# Fitting a nanobody to a TonB family protein

How does a binder cover greasy side chains while also satisfying the polar backbone beside them? That is the problem posed by this site on a TonB family protein from Hymenobacter, where helices lie next to a strand.

Target sequence: MQQDSMRAALFWSKTPLLKRGIGQRFERKQLIPEDNTYFSYIARMISFPVEAMRAMTEGTVTMRLTIDAAGRVVDSKLVESTIPTGAAGEASMVQQAQCVLRQVRFEPSTGGSEEVLRVSYAVN

Starting nanobody: QVQLQESGGGLEQPGGSLRLSCATSGVTNRIESMGWYRQAPGKQRELVATFLSNGKQVYADFVEGRFTISRDNAKNTVYLQMNGLRPEDTAVYYCHAIIMIISGLEIDLYWGQGTQVTVSS

This is the structural model for those sequences.
Amino acid sequence: MQQDSMRAALFWSKTPLLKRGIGQRFERKQLIPEDNTYFSYIARMISFPVEAMRAMTEGTVTMRLTIDAAGRVVDSKLVESTIPTGAAGEASMVQQAQCVLRQVRFEPSTGGSEEVLRVSYAVN
Amino acid sequence: QVQLQESGGGLEQPGGSLRLSCATSGVTNRIESMGWYRQAPGKQRELVATFLSNGKQVYADFVEGRFTISRDNAKNTVYLQMNGLRPEDTAVYYCHAIIMIISGLEIDLYWGQGTQVTVSS
Repeated sequence: MQQDSMRAALFWSKTPLLKRGIGQRFERKQLIPEDNTYFSYIARMISFPVEAMRAMTEGTVTMRLTIDAAGRVVDSKLVESTIPTGAAGEASMVQQAQCVLRQVRFEPSTGGSEEVLRVSYAVN
Repeated sequence: QVQLQESGGGLEQPGGSLRLSCATSGVTNRIESMGWYRQAPGKQRELVATFLSNGKQVYADFVEGRFTISRDNAKNTVYLQMNGLRPEDTAVYYCHAIIMIISGLEIDLYWGQGTQVTVSS
């Protein structure tokens, strides 16, 4: 337990800082290289749960984050989940997405901001 | 573009063995896990075995110790050693890979085209 908490804290302490506006850049298909580098880094904390693999559960979890001037996430709200309620693995997917997105960090700025980010699980 | 290429399927007698292999190409992102599903006629596709990124191996209950999944870390290749084959193992076997997509936080499950395994008396 303490060892896992230390490993998670160490991982997040080394995470690159996100540039604000990443949510809009994603929607406009205008991601910059720093955005992709960050996504690749934090993706290590996300996995496809085995229960969801068995049931082929898929969907997207969308979060609204409130970011303070220092770049810390100070509030987060689930905006939408398209994962079918009660589907195998749904709880794990939603909880994982919420946990990961609450821990992202942003570059400091002159004021607070909001970002909309999502984690998607797809069966192709 | 991600491509999964299965091989090693074929016709076998009950009690026989086959070794399936699957090579992944066109991947520029991290592969989280690789494994095998199967689909028998008139049935839904079901997980057979998967090799997770943490090294854990997961098997369906119906495998009953008869199949062994293994991985060549250097080649992004997964294998399924199938022993003690039974007629009910007859199905198309699909390789799968779970891949993190670089643009955004998207985790995708990809399939190969499948390889037929037929077990008949």

Numbering runs sequentially along each chain, without an antibody scheme. All structures and binding outcomes here are computed, not measured.

At the start, the binder's CDR3 loop runs along the target strand, with L105, I107 and L109 making backbone hydrogen bonds to target S120, A122 and N124. CDR1 reaches target A43, S47 and F48, while CDR2 and the framework meet the stretch from V50 to M56.

## Step 1: E to K at position 32, I to V at position 102

How does this variant stack up against the starting design on binding?

Prediction: Ahead of it, so both swaps carry forward.

In CDR1, E32 rests against target S47 and hydrogen-bonds to the F48 backbone. K32 instead bonds to the backbone of target A43, R44 and I46. Carbonyls exposed at a helix end plausibly suit a positive charge. In CDR3, V102 only grazes target N36, which isoleucine covered. Neither swap can be credited alone.

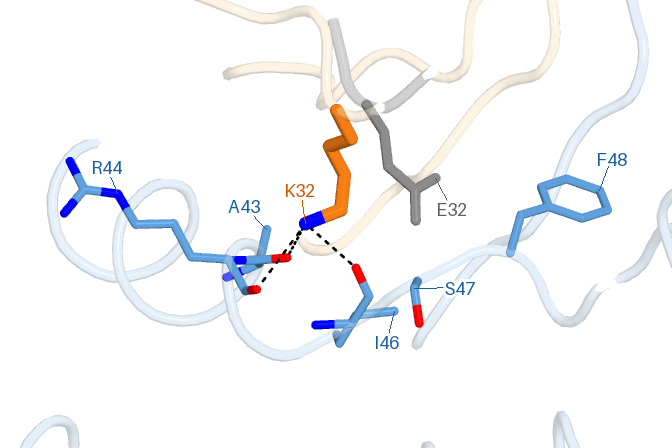
E to K at position 32, with the old side chain gray, the new one orange, and target A43, R44, I46, S47 and F48 blue. Throughout, dashed lines are the polar contacts of just the one model drawn; some don't hold up in repeat predictions, and the text doesn't count them.

## Step 2: L to F at position 52, S to F at 103, I to V at 107, D to Y at 108

Keep or toss these swaps, as far as binding goes?

Prediction: Toss; modelled binding worsens.

Binder F52 adds target M53 to its V50 contact, F103 settles against target N36, and V107 gains target Y121. Binder Y108 leans on target A122 but gives up aspartate's hydrogen bond to N124. That loss may matter, though the contacts offer no clear explanation.

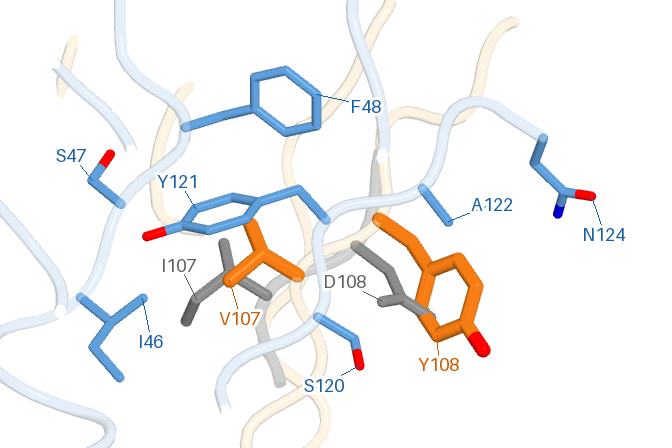
I to V at position 107 and D to Y at 108, with target I46, F48, Y121, A122 and N124.

## Step 3: K to L at position 32, G to S at 104, L to I at 109

If this variant were made, would it lose grip on the target?

Prediction: Yes, its grip is expected to loosen greatly.

No reliable bound arrangement emerges, so we can reason only from the old contacts. Leucine cannot supply the side-chain hydrogen bonds of binder K32, and branching at 109 might disturb the pairing with target A122 and N124.

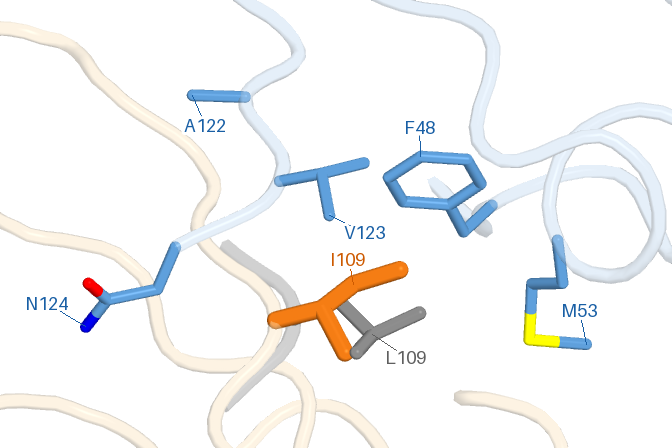
L to I at position 109, with target F48, M53, A122, V123 and N124.

## Step 4: T to L at position 50, L to A at position 52

Do these CDR2 swaps enhance binding?

Prediction: No, computed binding is sharply diminished.

Binder L50 presses on target M53, which threonine only brushed. Meanwhile target V50 loses its contacts with binder positions 52 and 58. Extra bulk at 50 may be nudging CDR2 off the helix.

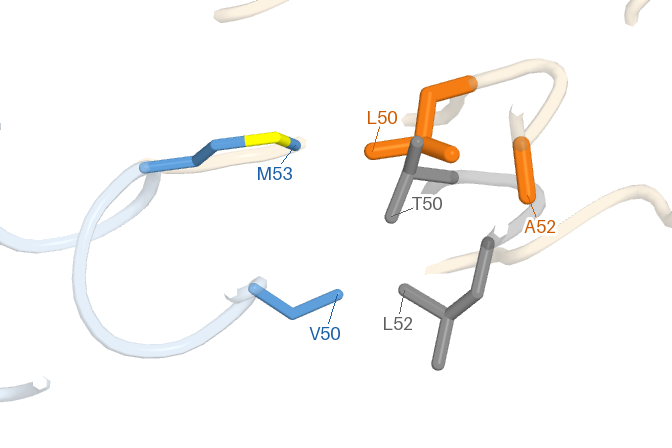
T to L at position 50 and L to A at 52, with target V50 and M53.

## Step 5: K to R at position 56, V to Y at 58, E to K at 106, I to F at 107

Where does this variant stand against the best design so far, from step 1?

Prediction: Ahead on modelled binding, and all four swaps carry forward.

Binder Y58 keeps target V50 and reaches R54, offering both a ring to lie against and a hydrogen bond. F107 retains its backbone pairing and target I46, trading F48 for A43, V119 and Y121. Binder 106 still touches target S120, and 56 still has no lasting partner. The aromatic rings are plausible contributors, though neither is tested alone.

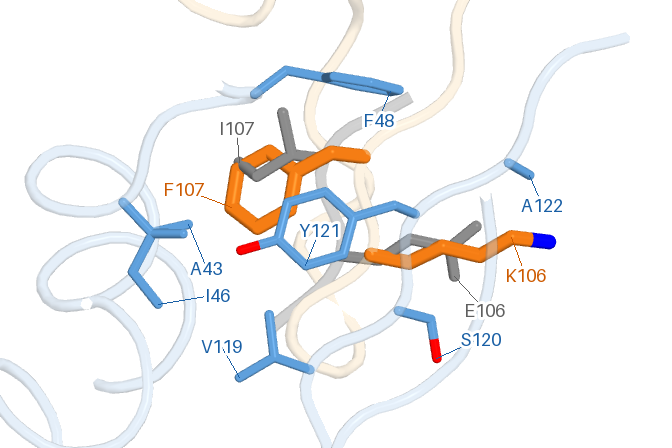
I to F at position 107 and E to K at 106, with target A43, I46, F48 and V119 to A122.

## Step 6: L to N at position 105, D to G at position 108

Is this pair worth keeping for binding?

Prediction: No, toss it; predicted binding is far worse.

Binder L105 nestles among target F39, I42, A43 and V119. Asparagine keeps the first two and hydrogen-bonds to target Y38 and the R118 backbone. Those bonds may not repay the cost of stripping water from an amide in a greasy pocket. Binder 108 makes little contact before or after.

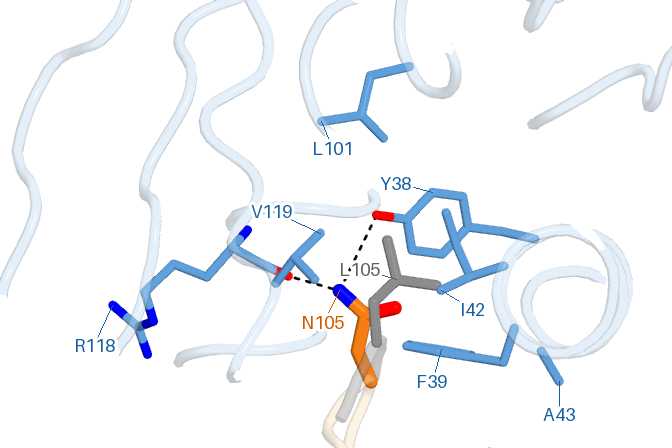
L to N at position 105, with target Y38, F39, I42, A43, R118 and V119.

## Step 7: T to S at position 50, L to N at 52, L to R at 105, F to N at 107

Would these swaps cost the binder its hold?

Prediction: Yes, the modelled hold weakens drastically.

The complex cannot be placed with confidence. Binder L105 and F107 had covered nonpolar surface between the target's helix and strand, and making both polar probably removes a central anchor.

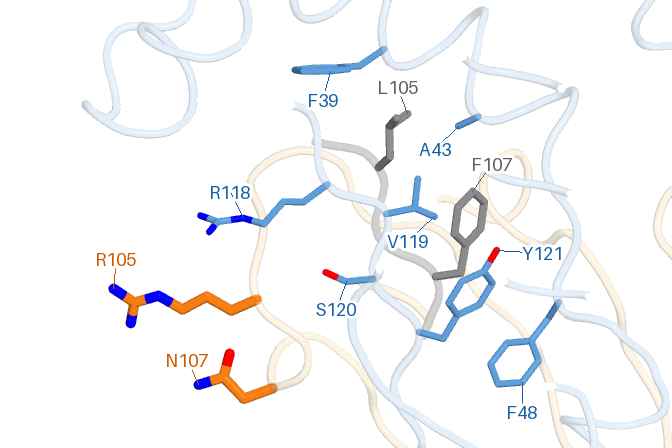
L to R at position 105 and F to N at 107, laid onto the earlier design's pose, with target F39, A43, F48, V119 and Y121.

## Step 8: G to I at position 104, L to T at position 105

Is binding enhanced by this pair?

Prediction: No, it is expected to fall steeply.

Binder I104 lies against target F26, which glycine scarcely reached. T105 gains target Y38 and a bond to the R118 backbone but loses A43 and V119. As with asparagine, a short polar group seems a poor substitute for leucine.

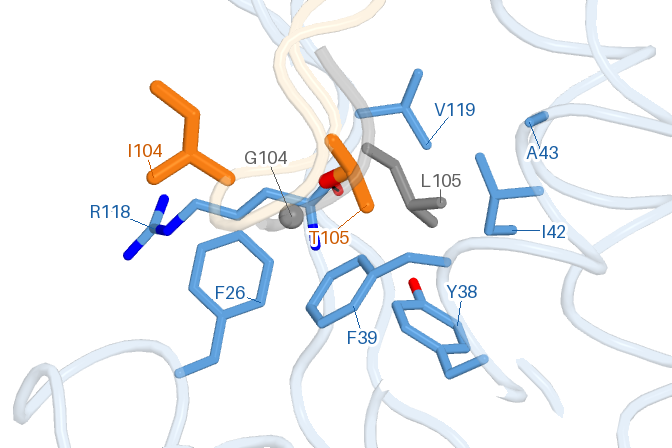
L to T at position 105 and G to I at 104, with target F26, Y38, F39, I42 and R118.

## Step 9: L to N at position 52, Y to N at position 110

How does this variant compare with the best design so far?

Prediction: Roughly level in computed binding, so the step 5 design stays.

Binder N52 almost lets go of target V50, while N110 replaces ring contact with a hydrogen bond to target N124. Unless the effects cancel, neither old side chain is essential, which casts suspicion on position 50 in step 4.

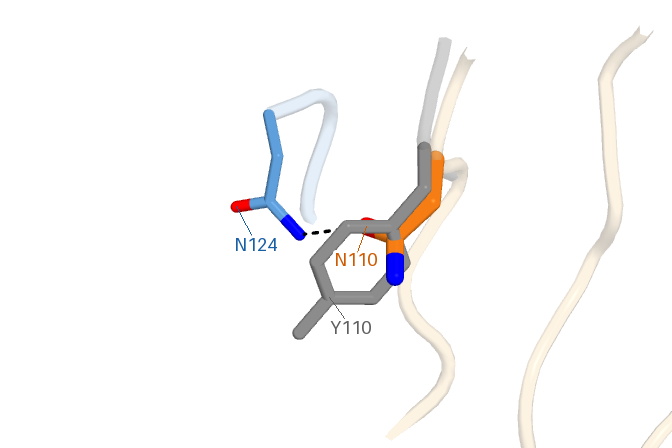
Y to N at position 110, with target N124.

## Step 10: T to L at position 50, D to Y at position 108

Keep these swaps or toss them?

Prediction: Toss; modelled binding worsens greatly.

Binder L50 adds target V50 to its M53 contact, and Y108 gains target A122. However, binder H96 leaves target M53, and binder S53 loses its hydrogen bond to target S47. Crowding at 50 is again plausible, but Y108 has also appeared in a losing variant before.

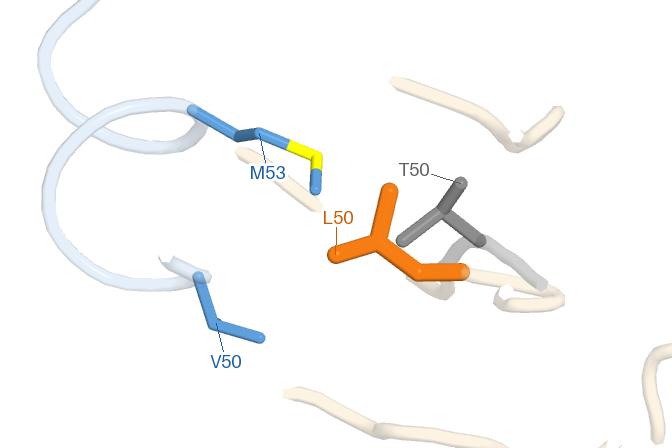
T to L at position 50, with target V50 and M53.

## Step 11: L to E at position 52, I to V at 98, L to Y at 109

Would this variant's grip slip?

Prediction: Yes, the predicted grip is much looser.

Binder E52 loses target V50, while V98 keeps target F48 and M53. Y109 holds its strand pairing and spreads from target V123 onto F48, M53, M56 and T57. Yet binder W111 loses target V123, and Y58 no longer lies against target R54. The larger ring may displace its neighbours, and a charge near target V50 may add a penalty.

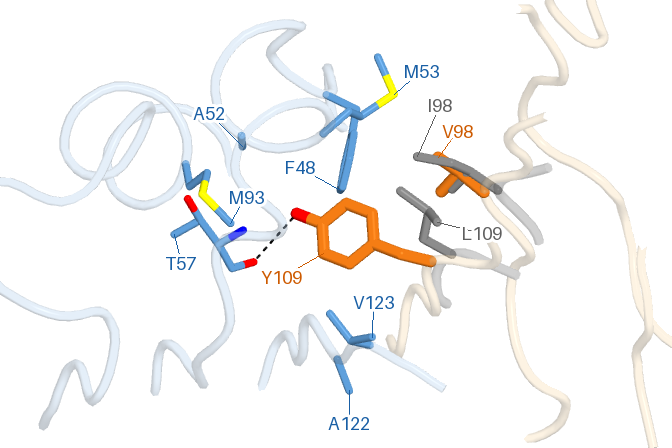
L to Y at position 109 and I to V at 98, with target F48, M53, T57, A122 and V123.

## Step 12: T to W at position 50, F to M at 107, L to M at 109

Do these swaps strengthen binding?

Prediction: No, computed binding drops a long way.

Both methionines preserve the strand pairing and reach target F48, though M107 gives up A43 and V119. Binder W50 extends from target M53 onto V50, which binder L52 and Y58 both lose. Once more, bulk at 50 appears to crowd out other contacts.

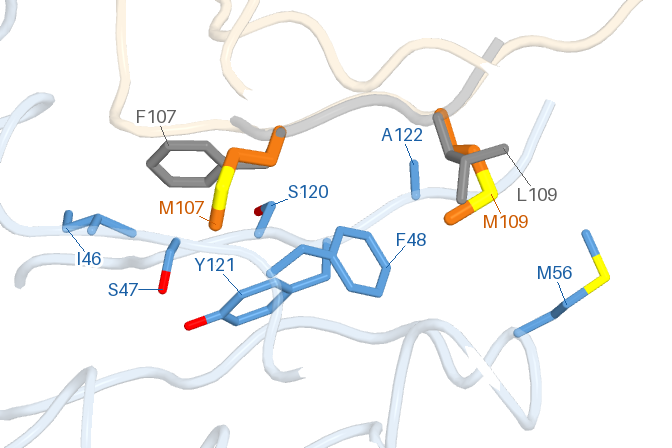
F to M at position 107 and L to M at 109, with target I46, S47, F48, M56 and Y121.

## Step 13: R to M at position 56, I to L at 98, S to G at 103, L to Y at 105

Does this variant bind ahead of or behind the best design so far?

Prediction: Far behind, as modelled.

Binder Y105 gains target F26, Y38 and R118 but leaves I42 and A43, suggesting that the ring does not fit where leucine sat. Binder L98 loses target M53, and positions 56 and 103 remain peripheral.

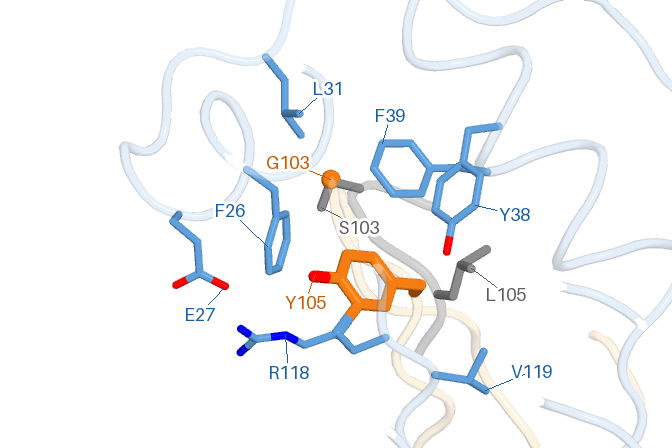
L to Y at position 105 and S to G at 103, with target F26, L31, Y38, F39, R118 and V119.

## Step 14: Y to F at position 58, S to A at 103, L to K at 105

For binding, should these stay or go?

Prediction: They go; expected binding is much weaker.

Without its hydroxyl, binder F58 cannot hydrogen-bond to target R54. Binder A103 remains marginal. K105 reaches target F26 and the R118 backbone but abandons I42, A43 and V119, perhaps because its charge avoids the nonpolar pocket.

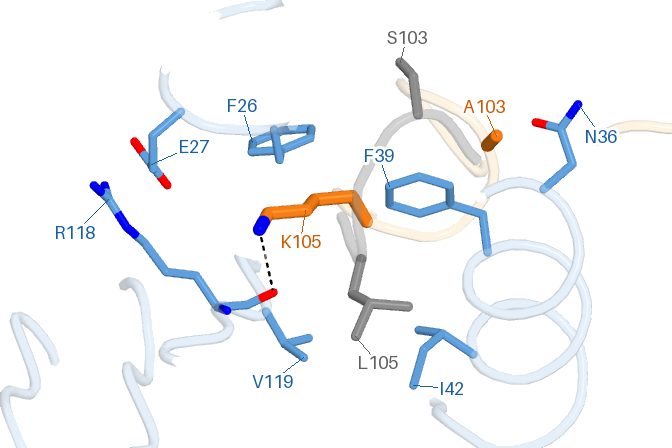
L to K at position 105 and S to A at 103, with target F26, F39, I42, R118 and V119.

## Step 15: R to I at position 30, G to E at 104, F to L at 107

If made, would this variant lose grip?

Prediction: No, its grip is predicted to tighten, and all three swaps are kept.

Binder L107 retains the strand pairing and target I46 and Y121, exchanging A43 and V119 for S47 and F48. Binder M100 gains target I46 and V102 gains target F39, so the loop may settle more comfortably. E104 only skims target R118, although their opposite charges could help. Binder 30 has no stable contact either way. Y58 loses its hydrogen bond to target R54, suggesting that this bond is dispensable.

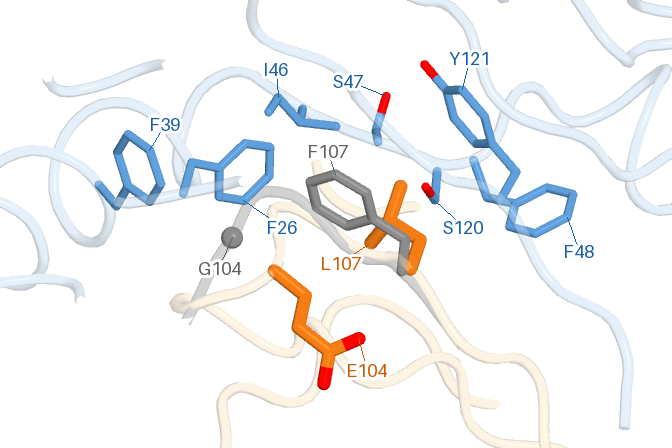
F to L at position 107 and G to E at 104, with target F26, F39, I46, S47, F48 and Y121.

## What this target wants

The best design overall comes from step 15, combines the swaps of steps 1, 5 and 15, and is predicted to bind far better than the start.

Final nanobody: QVQLQESGGGLEQPGGSLRLSCATSGVTNIIKSMGWYRQAPGKQRELVATFLSNGRQYYADFVEGRFTISRDNAKNTVYLQMNGLRPEDTAVYYCHAIIMIVSELKLDLYWGQGTQVTVSS

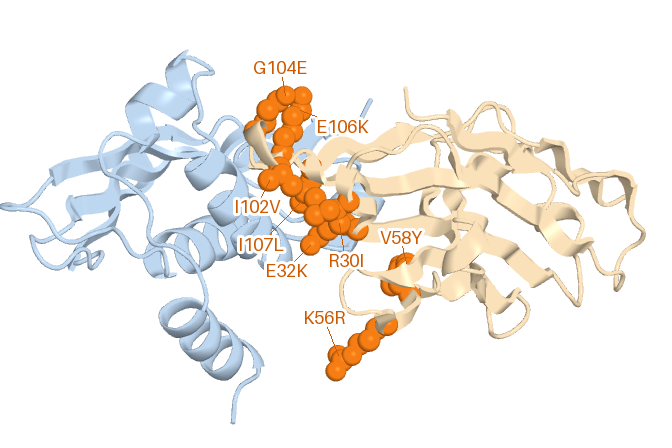
The final complex, with the target pale blue, the binder pale orange and side chains that differ from the start as orange spheres.

The predictions favor a CDR3 whose backbone pairs with target S120, A122 and N124, with nonpolar side chains at binder 105, 107 and 109. Leucine suits 105, against target F39 and I42: every polar, charged or aromatic replacement belongs to a far poorer variant. Leucine or phenylalanine serves at 107, near target I46 and Y121, and leucine at 109, beside target V123.

Around this core, they favor lysine at binder 32 for the target's helix end, tyrosine at 58 against target V50 and R54, and a compact threonine at 50 next to target M53. They disfavor bulk at binder 50, and new contacts won by displacing existing ones. Because the swaps always come in groups, each of these preferences remains an inference.